Fitting a helical minibinder to a DUF59 domain

The surface to be covered lies on a DUF59 domain-containing protein from Chloroflexota. It takes in one face of a helix, a short stretch of strand and the neighbouring loops, and it mixes nonpolar and charged side chains.

Target sequence: MSEQTNTSSPKPNRPEWEARKTHPKLAEQAEKALRTVVDPELGMDVVTLGLIRNLQIFDESANLVMILTTPFCPYGPAILEAARRKVEEALQKPTTIELGEEIWERDMMEEGAAEMLGLW

The binder has 66 residues and three helices, and at the outset it cannot be placed on the target with confidence.

Starting sequence: PESRRERYYELFKRNPDAYREYYRFILRSLGLSDDYIDRLVEQIMRVMERYARRMERYLERRRRRQ

Co-folded model of the target and the binder:
């Protein structure tokens, strides 16, 4: 009897960051820092909202892939830069940020978060 | 019936250059270099155009149901 191993690519709505595989301790530190970055329109942090789509950590740098609940939001650039700075500070590595092209959907949120916002 | 996303889209559609300059202003006020600002703002504008096309298709379909 054989069982399937869970080695597949990250799921589209709940991504597995590359950094969690390559640098699990640093990825955990980056996540803690990112949870302090709040989307002012929804009042929730960017990790709970599912806005962090990937984190890549290299020997001398890092790259953060993030989306916004809407790219037209006037606060978008400030939120992106805040996230970049938080990761850079947490990892002590020069960090770049890339704006992902995925459209934010409610099922990207952590379990229970949509109920807290009344988005049933 | 207008969502905040629809309102922001309408503002962007009317004057996309104002959004570009506002984003440059915000990022420059954070002390970022011109090269980084240019790259990031270009990324943002490309994504905004993609979202704008999807919003246009949504609004067209909604109008046709009338």
């Amino acid at each position: 009897m054989s069982e399937q191993t869970n080695t597949s690519s990250p799921k589209p709505n709940r991504p597995e960051w590359e950094a969690r595989k390559t640098h699990p301790k640093l990825a955990e530190q980056a996540e803690k820092a990112l949870r302090t970055v709040v989307d002012p329109e929804l009042g929730m942090d960017v990790v709970t909202l599912g806005l962090i789509r990937n984190l890549q950590i290299f020997d001398e740098s890092a790259n953060l892939v993030m989306i916004l609940t809407t790219p037209f939001c006037p606060y978008g650039p400030a939120i992106l830069e805040a996230a970049r700075r938080k990761v850079e500070e947490a990892l002590q590595k020069p960090t770049t940020i890339e704006l992902g092209e995925e459209i934010w959907e409610r099922d990207m949120m952590e379990e229970g978060a949509a109920e807290m916002l009344g988005l049933w | 019936p207008e969502s905040r996303r629809e309102r922001y889209y309408e503002l962007f559609k009317r004057n996309p250059d104002a959004y570009r300059e506002y984003y440059r202003f915000i990022l420059r006020s954070l002390g970022l270099s011109d090269d980084y600002i240019d790259r990031l703002v270009e990324q943002i504008m490309r994504v905004m155009e993609r979202y704008a096309r999807r919003m246009e298709r949504y609004l067209e379909r909604r109008r046709r149901r009338q």

All the structures and binding effects described here come from computer prediction, and none from laboratory measurement. Each design makes one or two replacements in the running best binder, which is initially the starting sequence.

1. Scoring Leu30Tyr with Arg50His suggests essentially unchanged binding to the target. The replacements sit in helices 2 and 3, and the binder still has no reliable placement, so there are no contacts to interpret. Neither is kept.

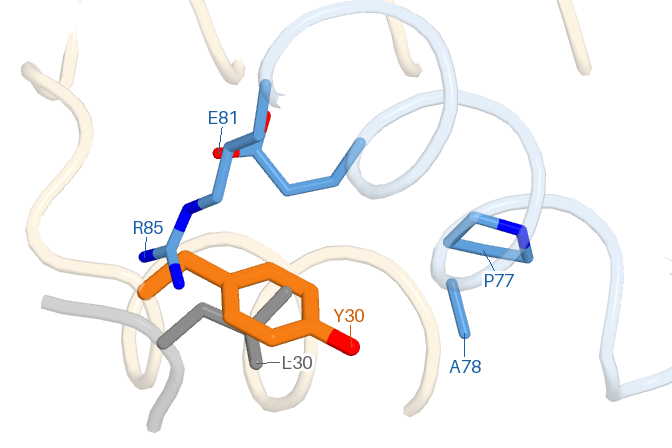
Leu30Tyr, with the old side chain gray, the new one orange, and target Pro77, Ala78, Glu81 and Arg85 blue. These views use one predicted model apiece and draw its polar contacts as dashes; the text counts only contacts that most of the models share.

2. Tyr8Met with Tyr19Arg, compared with the running best, is predicted to leave affinity about the same. Exchanging these aromatic residues in helices 1 and 2 leaves the docking uncertain, and the starting sequence stays.

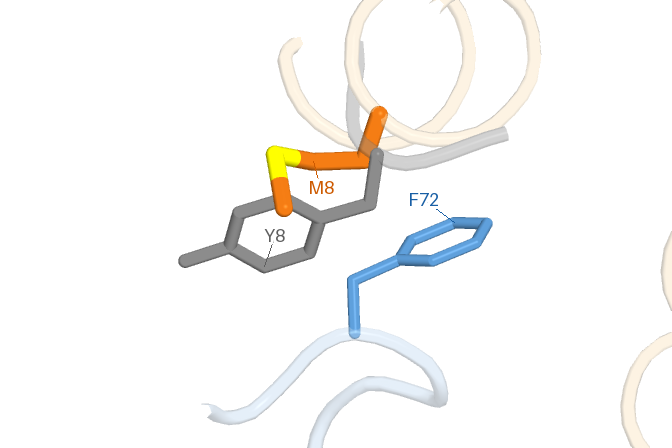
Tyr8Met near target Phe72, with the old binder laid onto the new pose.

3. With Tyr51Gln on the binder, predicted affinity increases relative to the running best. The complex now has a defined arrangement, in which this helix 3 glutamine rests against target Phe72 and Ile103. A slimmer, flexible side chain may fit where the tyrosine ring cannot. Gln51 is carried forward.

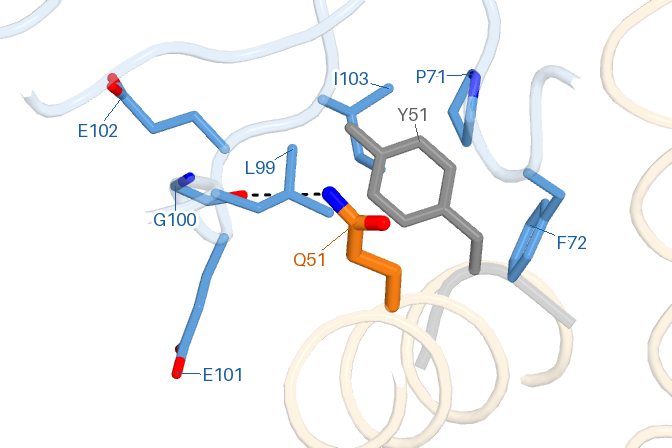
Tyr51Gln among target Pro71, Phe72 and Leu99 through Ile103.

4. Scoring Ile26Ala with Tyr36Phe suggests far poorer binding, and the model no longer settles on a placement. In the running best, Ile26 of helix 2 touches target Ala78, while Tyr36 of helix 3 hydrogen-bonds to target Glu81 and Arg84. Alanine gives up nonpolar bulk and phenylalanine lacks the bonding hydroxyl, so either could be responsible. Both are dropped.

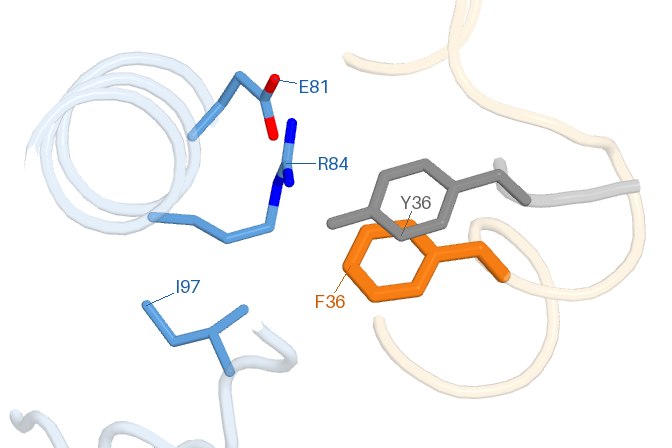
Tyr36Phe beside target Glu81, Arg84 and Ile97.

5. Arg4His with Phe12Thr, both in helix 1, is predicted to reduce affinity. The salt bridge from Arg4 to target Glu41 becomes a hydrogen bond, and threonine meets target Phe72 with less nonpolar surface than phenylalanine offers. Either change could weaken the interface, and neither is retained.

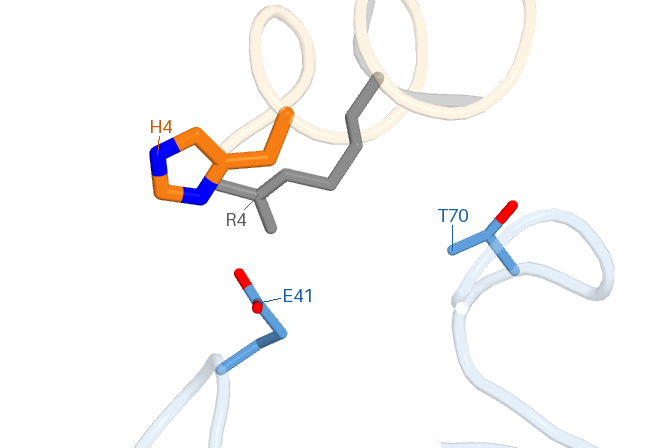
Arg4His beside target Glu41 and Thr70.

6. With Gln51Asp on the binder, computed affinity falls far below that of the running best. Glutamine lies against target Phe72 and Ile103, whereas the aspartate variant cannot be docked reliably. A short, charged side chain probably suits these nonpolar neighbours badly, especially with target Glu101 and Glu102 nearby. Gln51 stays.

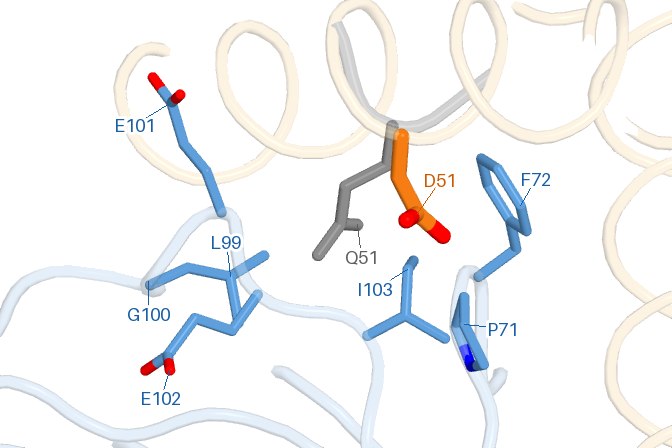
Gln51Asp laid onto the earlier design's pose, near target Phe72, Glu101, Glu102 and Ile103.

7. Scoring Tyr36Glu with Gln51Asp suggests much poorer binding, again without a dependable modelled complex. Glutamate would put negative charge where tyrosine bonds to target Glu81 and Arg84. However, Gln51Asp alone already causes a large drop, so the effect of Tyr36Glu cannot be read here. The pair is discarded.

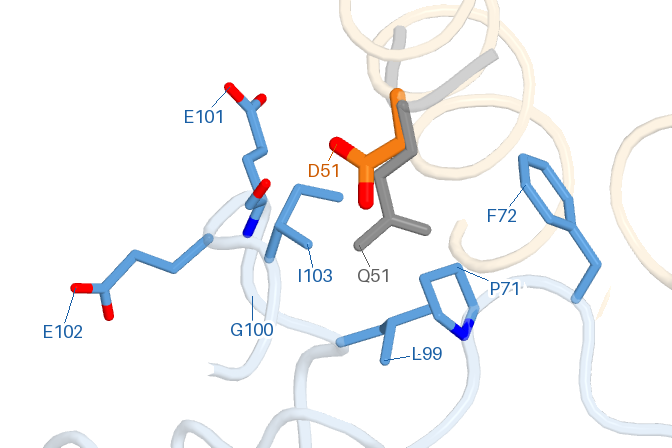
Gln51Asp near target Phe72 and Ile103, with the variant laid onto the earlier design's pose.

8. Tyr9Phe with Glu49Arg, compared with the running best, is predicted to enhance affinity greatly. Binder position 9, in helix 1, contacts target Phe72 with either ring, and position 49, in helix 3, has no lasting target contact before or after. The contacts therefore do not explain the gain. Shedding a hydroxyl may suit the nonpolar site, and positive charge may suit an acidic target. Both replacements are carried forward.

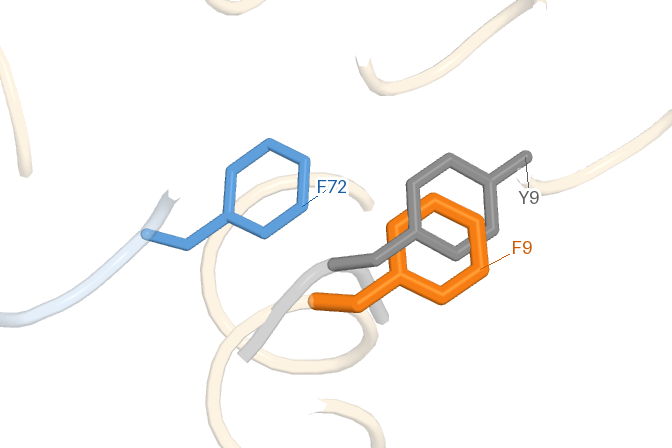
Tyr9Phe next to target Phe72.

9. With Val47Ile in helix 3, predicted affinity decreases sharply. Both side chains touch target Leu99 and Glu101, but binder Leu30 loses contact with target Ala78, and binder Gln51 loses a hydrogen bond to the backbone of target Glu102. One extra carbon in a tight space may be enough to shift the binder. Val47 stays.

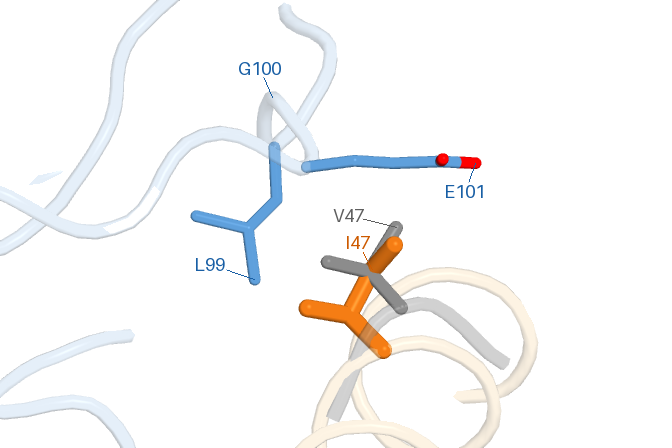
Val47Ile against target Leu99, Gly100 and Glu101.

10. Scoring Gln51Asn suggests poorer binding in the model. Asparagine touches target Phe72 and Ile103 but lacks glutamine's hydrogen bond to the backbone of target Glu102. The amide is the same and the chain is one carbon shorter, which points to reach as the likely issue. Gln51 is retained.

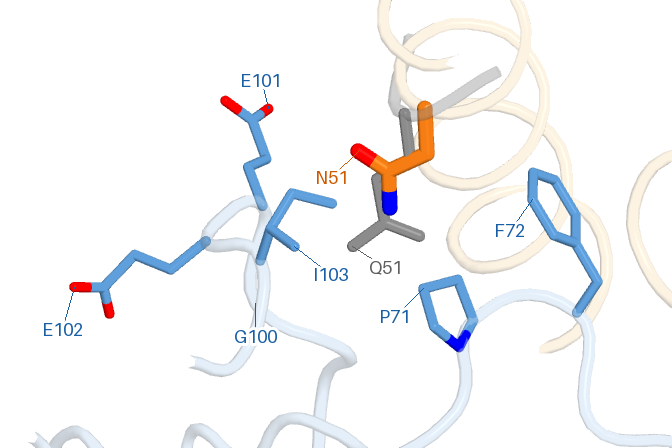
Gln51Asn near target Phe72, Glu102 and Ile103.

11. Arg50Leu with Arg54His, both in helix 3, is predicted to reduce affinity. Arg50 forms a salt bridge with target Glu101, and Arg54 hydrogen-bonds to that residue's backbone. Leucine keeps only the packing, while histidine meets target Ile103 instead. Binder Arg4 also loses its salt bridge, and new contacts with target Pro71 apparently do not compensate. Both arginines stay.

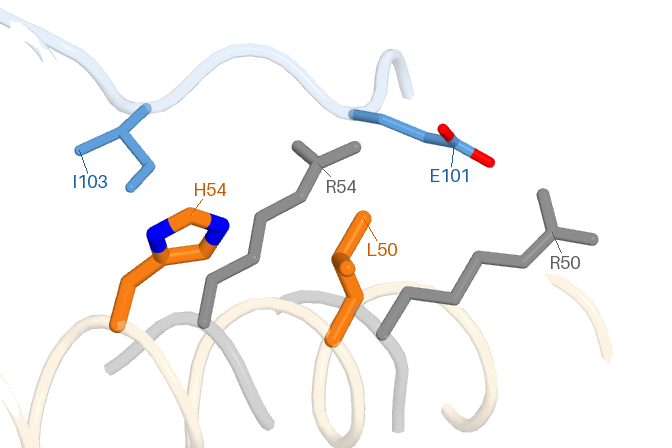
Arg50Leu and Arg54His beside target Glu101 and Ile103.

12. With Arg5Ala in helix 1, modelled affinity increases relative to the running best. Arginine touches target Thr70 and Pro71 and hydrogen-bonds to the backbone of target Trp104, while alanine keeps only the Pro71 contact. These losses do not explain an improvement, though a small, helix-favoring residue may sit more easily against the loop. Ala5 is carried forward.

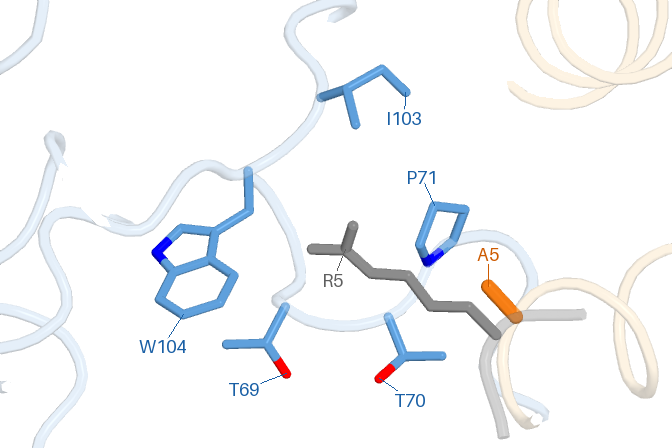
Arg5Ala near target Thr70, Pro71 and Trp104.

13. Scoring Tyr22Phe with Tyr23Phe suggests roughly unchanged binding. Both helix 2 rings still lie against target Pro74. Position 23 gives up its hydrogen bond to the backbone of target Cys73, while position 22 adds contact with target Tyr75. Extra packing here and elsewhere may offset the lost bond. The running best stands.

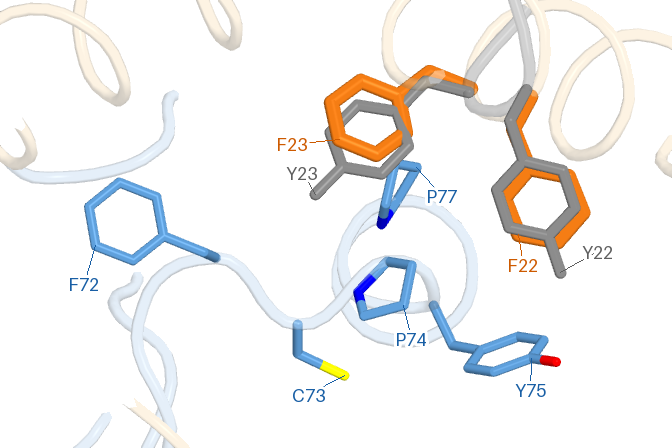
Tyr22Phe and Tyr23Phe around target Cys73, Pro74, Tyr75 and Pro77.

14. Tyr22His with Tyr23Phe, compared with the running best, is predicted to roughly preserve affinity. Histidine gains a hydrogen bond to the backbone of target Pro74, while phenylalanine loses the one to target Cys73. The two effects may cancel, and the pair is not adopted.

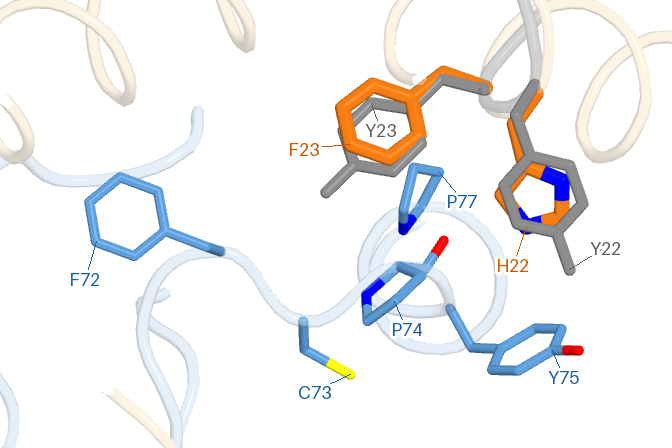
Tyr22His and Tyr23Phe around target Cys73, Pro74 and Pro77.

15. With Arg54His alone on the binder, predicted affinity decreases. As in design 11, a hydrogen bond to the backbone of target Glu101 gives way to contact with target Ile103. This replacement is thus costly by itself, plausibly because histidine lacks arginine's reach and steady positive charge. Arg54 stays.

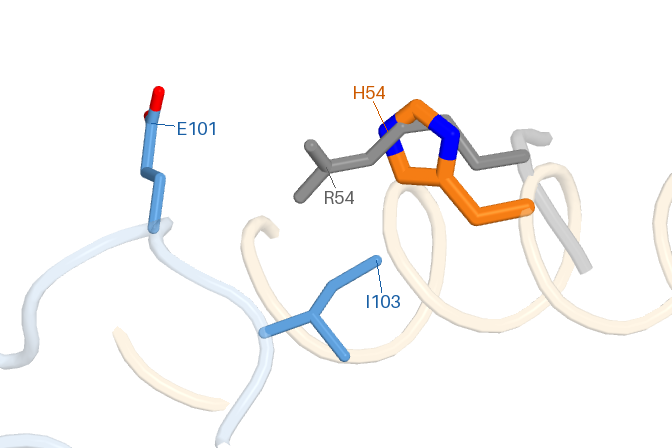
Arg54His beside target Glu101 and Ile103.

16. Scoring Tyr22His with Leu32Arg suggests better binding in the model. His22 again adds a hydrogen bond to the backbone of target Pro74, this time with binder Tyr23 intact. In the loop after helix 2, leucine merely touches target Glu81, whereas arginine also forms a salt bridge to it, despite the like charge of target Arg84 nearby. Either new interaction may contribute, and both replacements are carried forward.

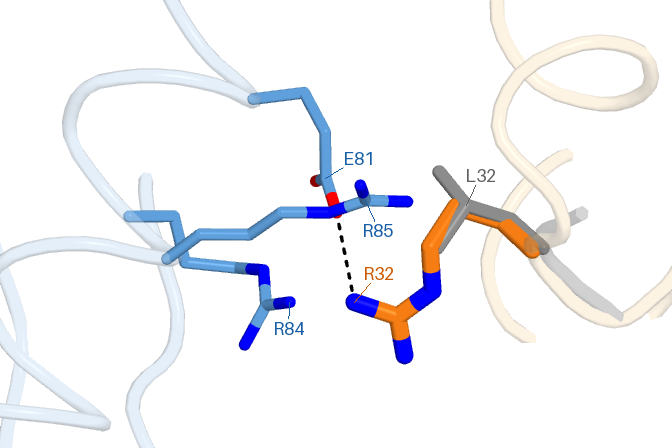
Leu32Arg near target Glu81, Arg84 and Arg85.

17. Leu30Arg, compared with the running best, is predicted to reduce affinity. This helix 2 leucine covers target Ala78 and Glu81, and its backbone hydrogen-bonds to target Arg85. Arginine retains only the Glu81 contact and forms no salt bridge, so it seems to sacrifice nonpolar fit for no return. Leu30 stays.

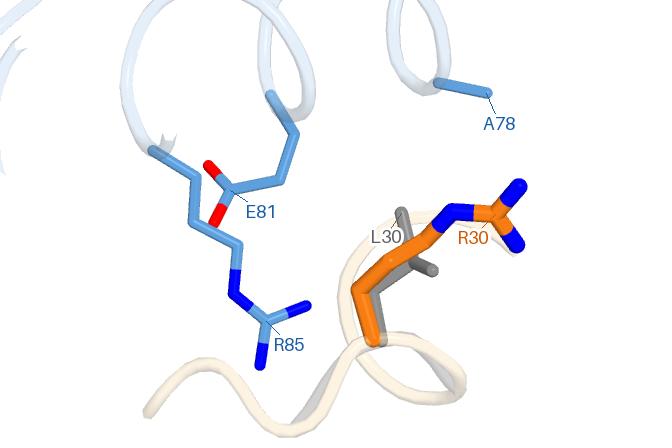
Leu30Arg beside target Ala78, Glu81 and Arg85.

18. With Tyr23Phe and Arg32Glu on the binder, computed affinity decreases. Glutamate forms salt bridges with target Arg84 and Arg85, but now faces a like charge in target Glu81. Phenylalanine again loses the bond to target Cys73. Tyr23Phe appears in two neutral designs, which casts suspicion on the charge reversal, although neither replacement is tested alone. Both are dropped.

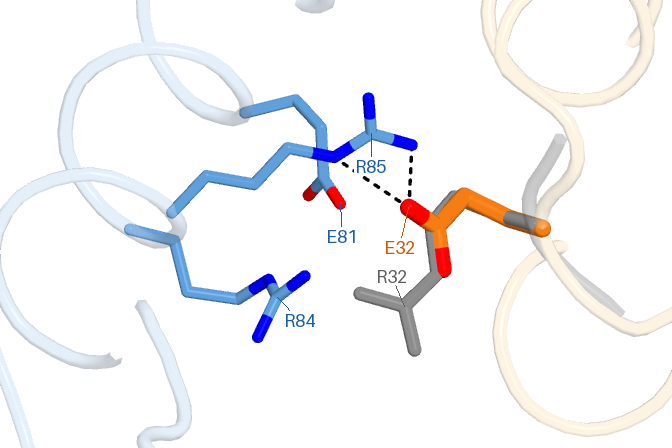
Arg32Glu near target Glu81, Arg84 and Arg85.

19. Scoring Met45Phe suggests little change in binding. Neither side chain at this helix 3 position makes a persistent target contact, and the gains and losses elsewhere appear to balance. Met45 stays.

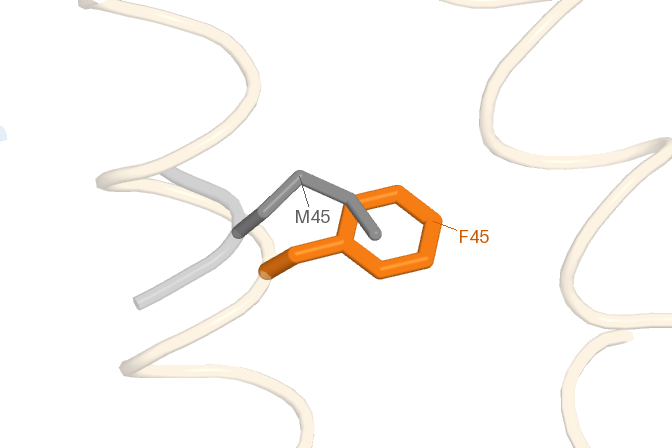
Met45Phe, with no target residue close enough to be drawn.

The best overall is design 16, which carries Arg5Ala, Tyr9Phe, Tyr22His, Leu32Arg, Glu49Arg and Tyr51Gln. Its interface is modelled with confidence, and it is predicted to bind far better than the start.

Final sequence: PESRAERYFELFKRNPDAYREHYRFILRSLGRSDDYIDRLVEQIMRVMRRQARRMERYLERRRRRQ

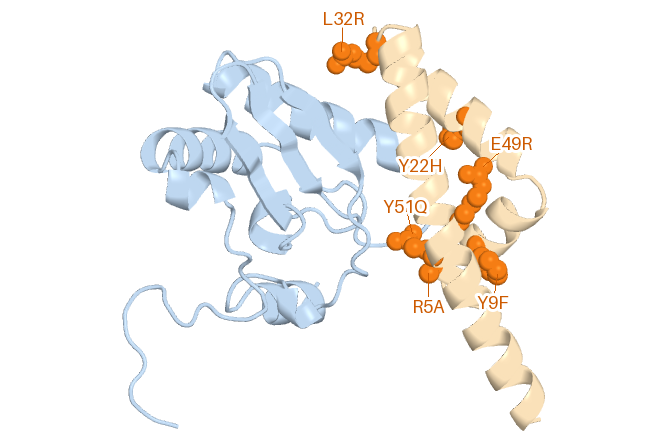
The whole final complex, with the target pale blue, the binder pale orange and the side chains that differ from the start as orange spheres.

The predictions favor a binder that surrounds target Phe72 and Pro74 with rings, supplied by Tyr8, Phe9, Phe12, Tyr19, His22 and Tyr23, the last three also bonding to the loop's backbone. Beside this cluster, they prefer a small residue at binder position 5 and, at 51, glutamine's long, neutral amide over tyrosine, asparagine or aspartate. Binder Ile26 and Leu30 provide aliphatic cover for the target helix, and compact Val47 fits against target Leu99.

Around these contacts, the favored design directs Arg4 to target Glu41, Arg32 and Tyr36 to target Glu81, and Arg50 and Arg54 to target Glu101. Many of these preferences rest on paired replacements or on contacts alone. The clearest predicted warnings come from single replacements in the binder: avoid extra bulk at 47, a shortened or acidic side chain at 51, histidine at 54 and arginine at 30.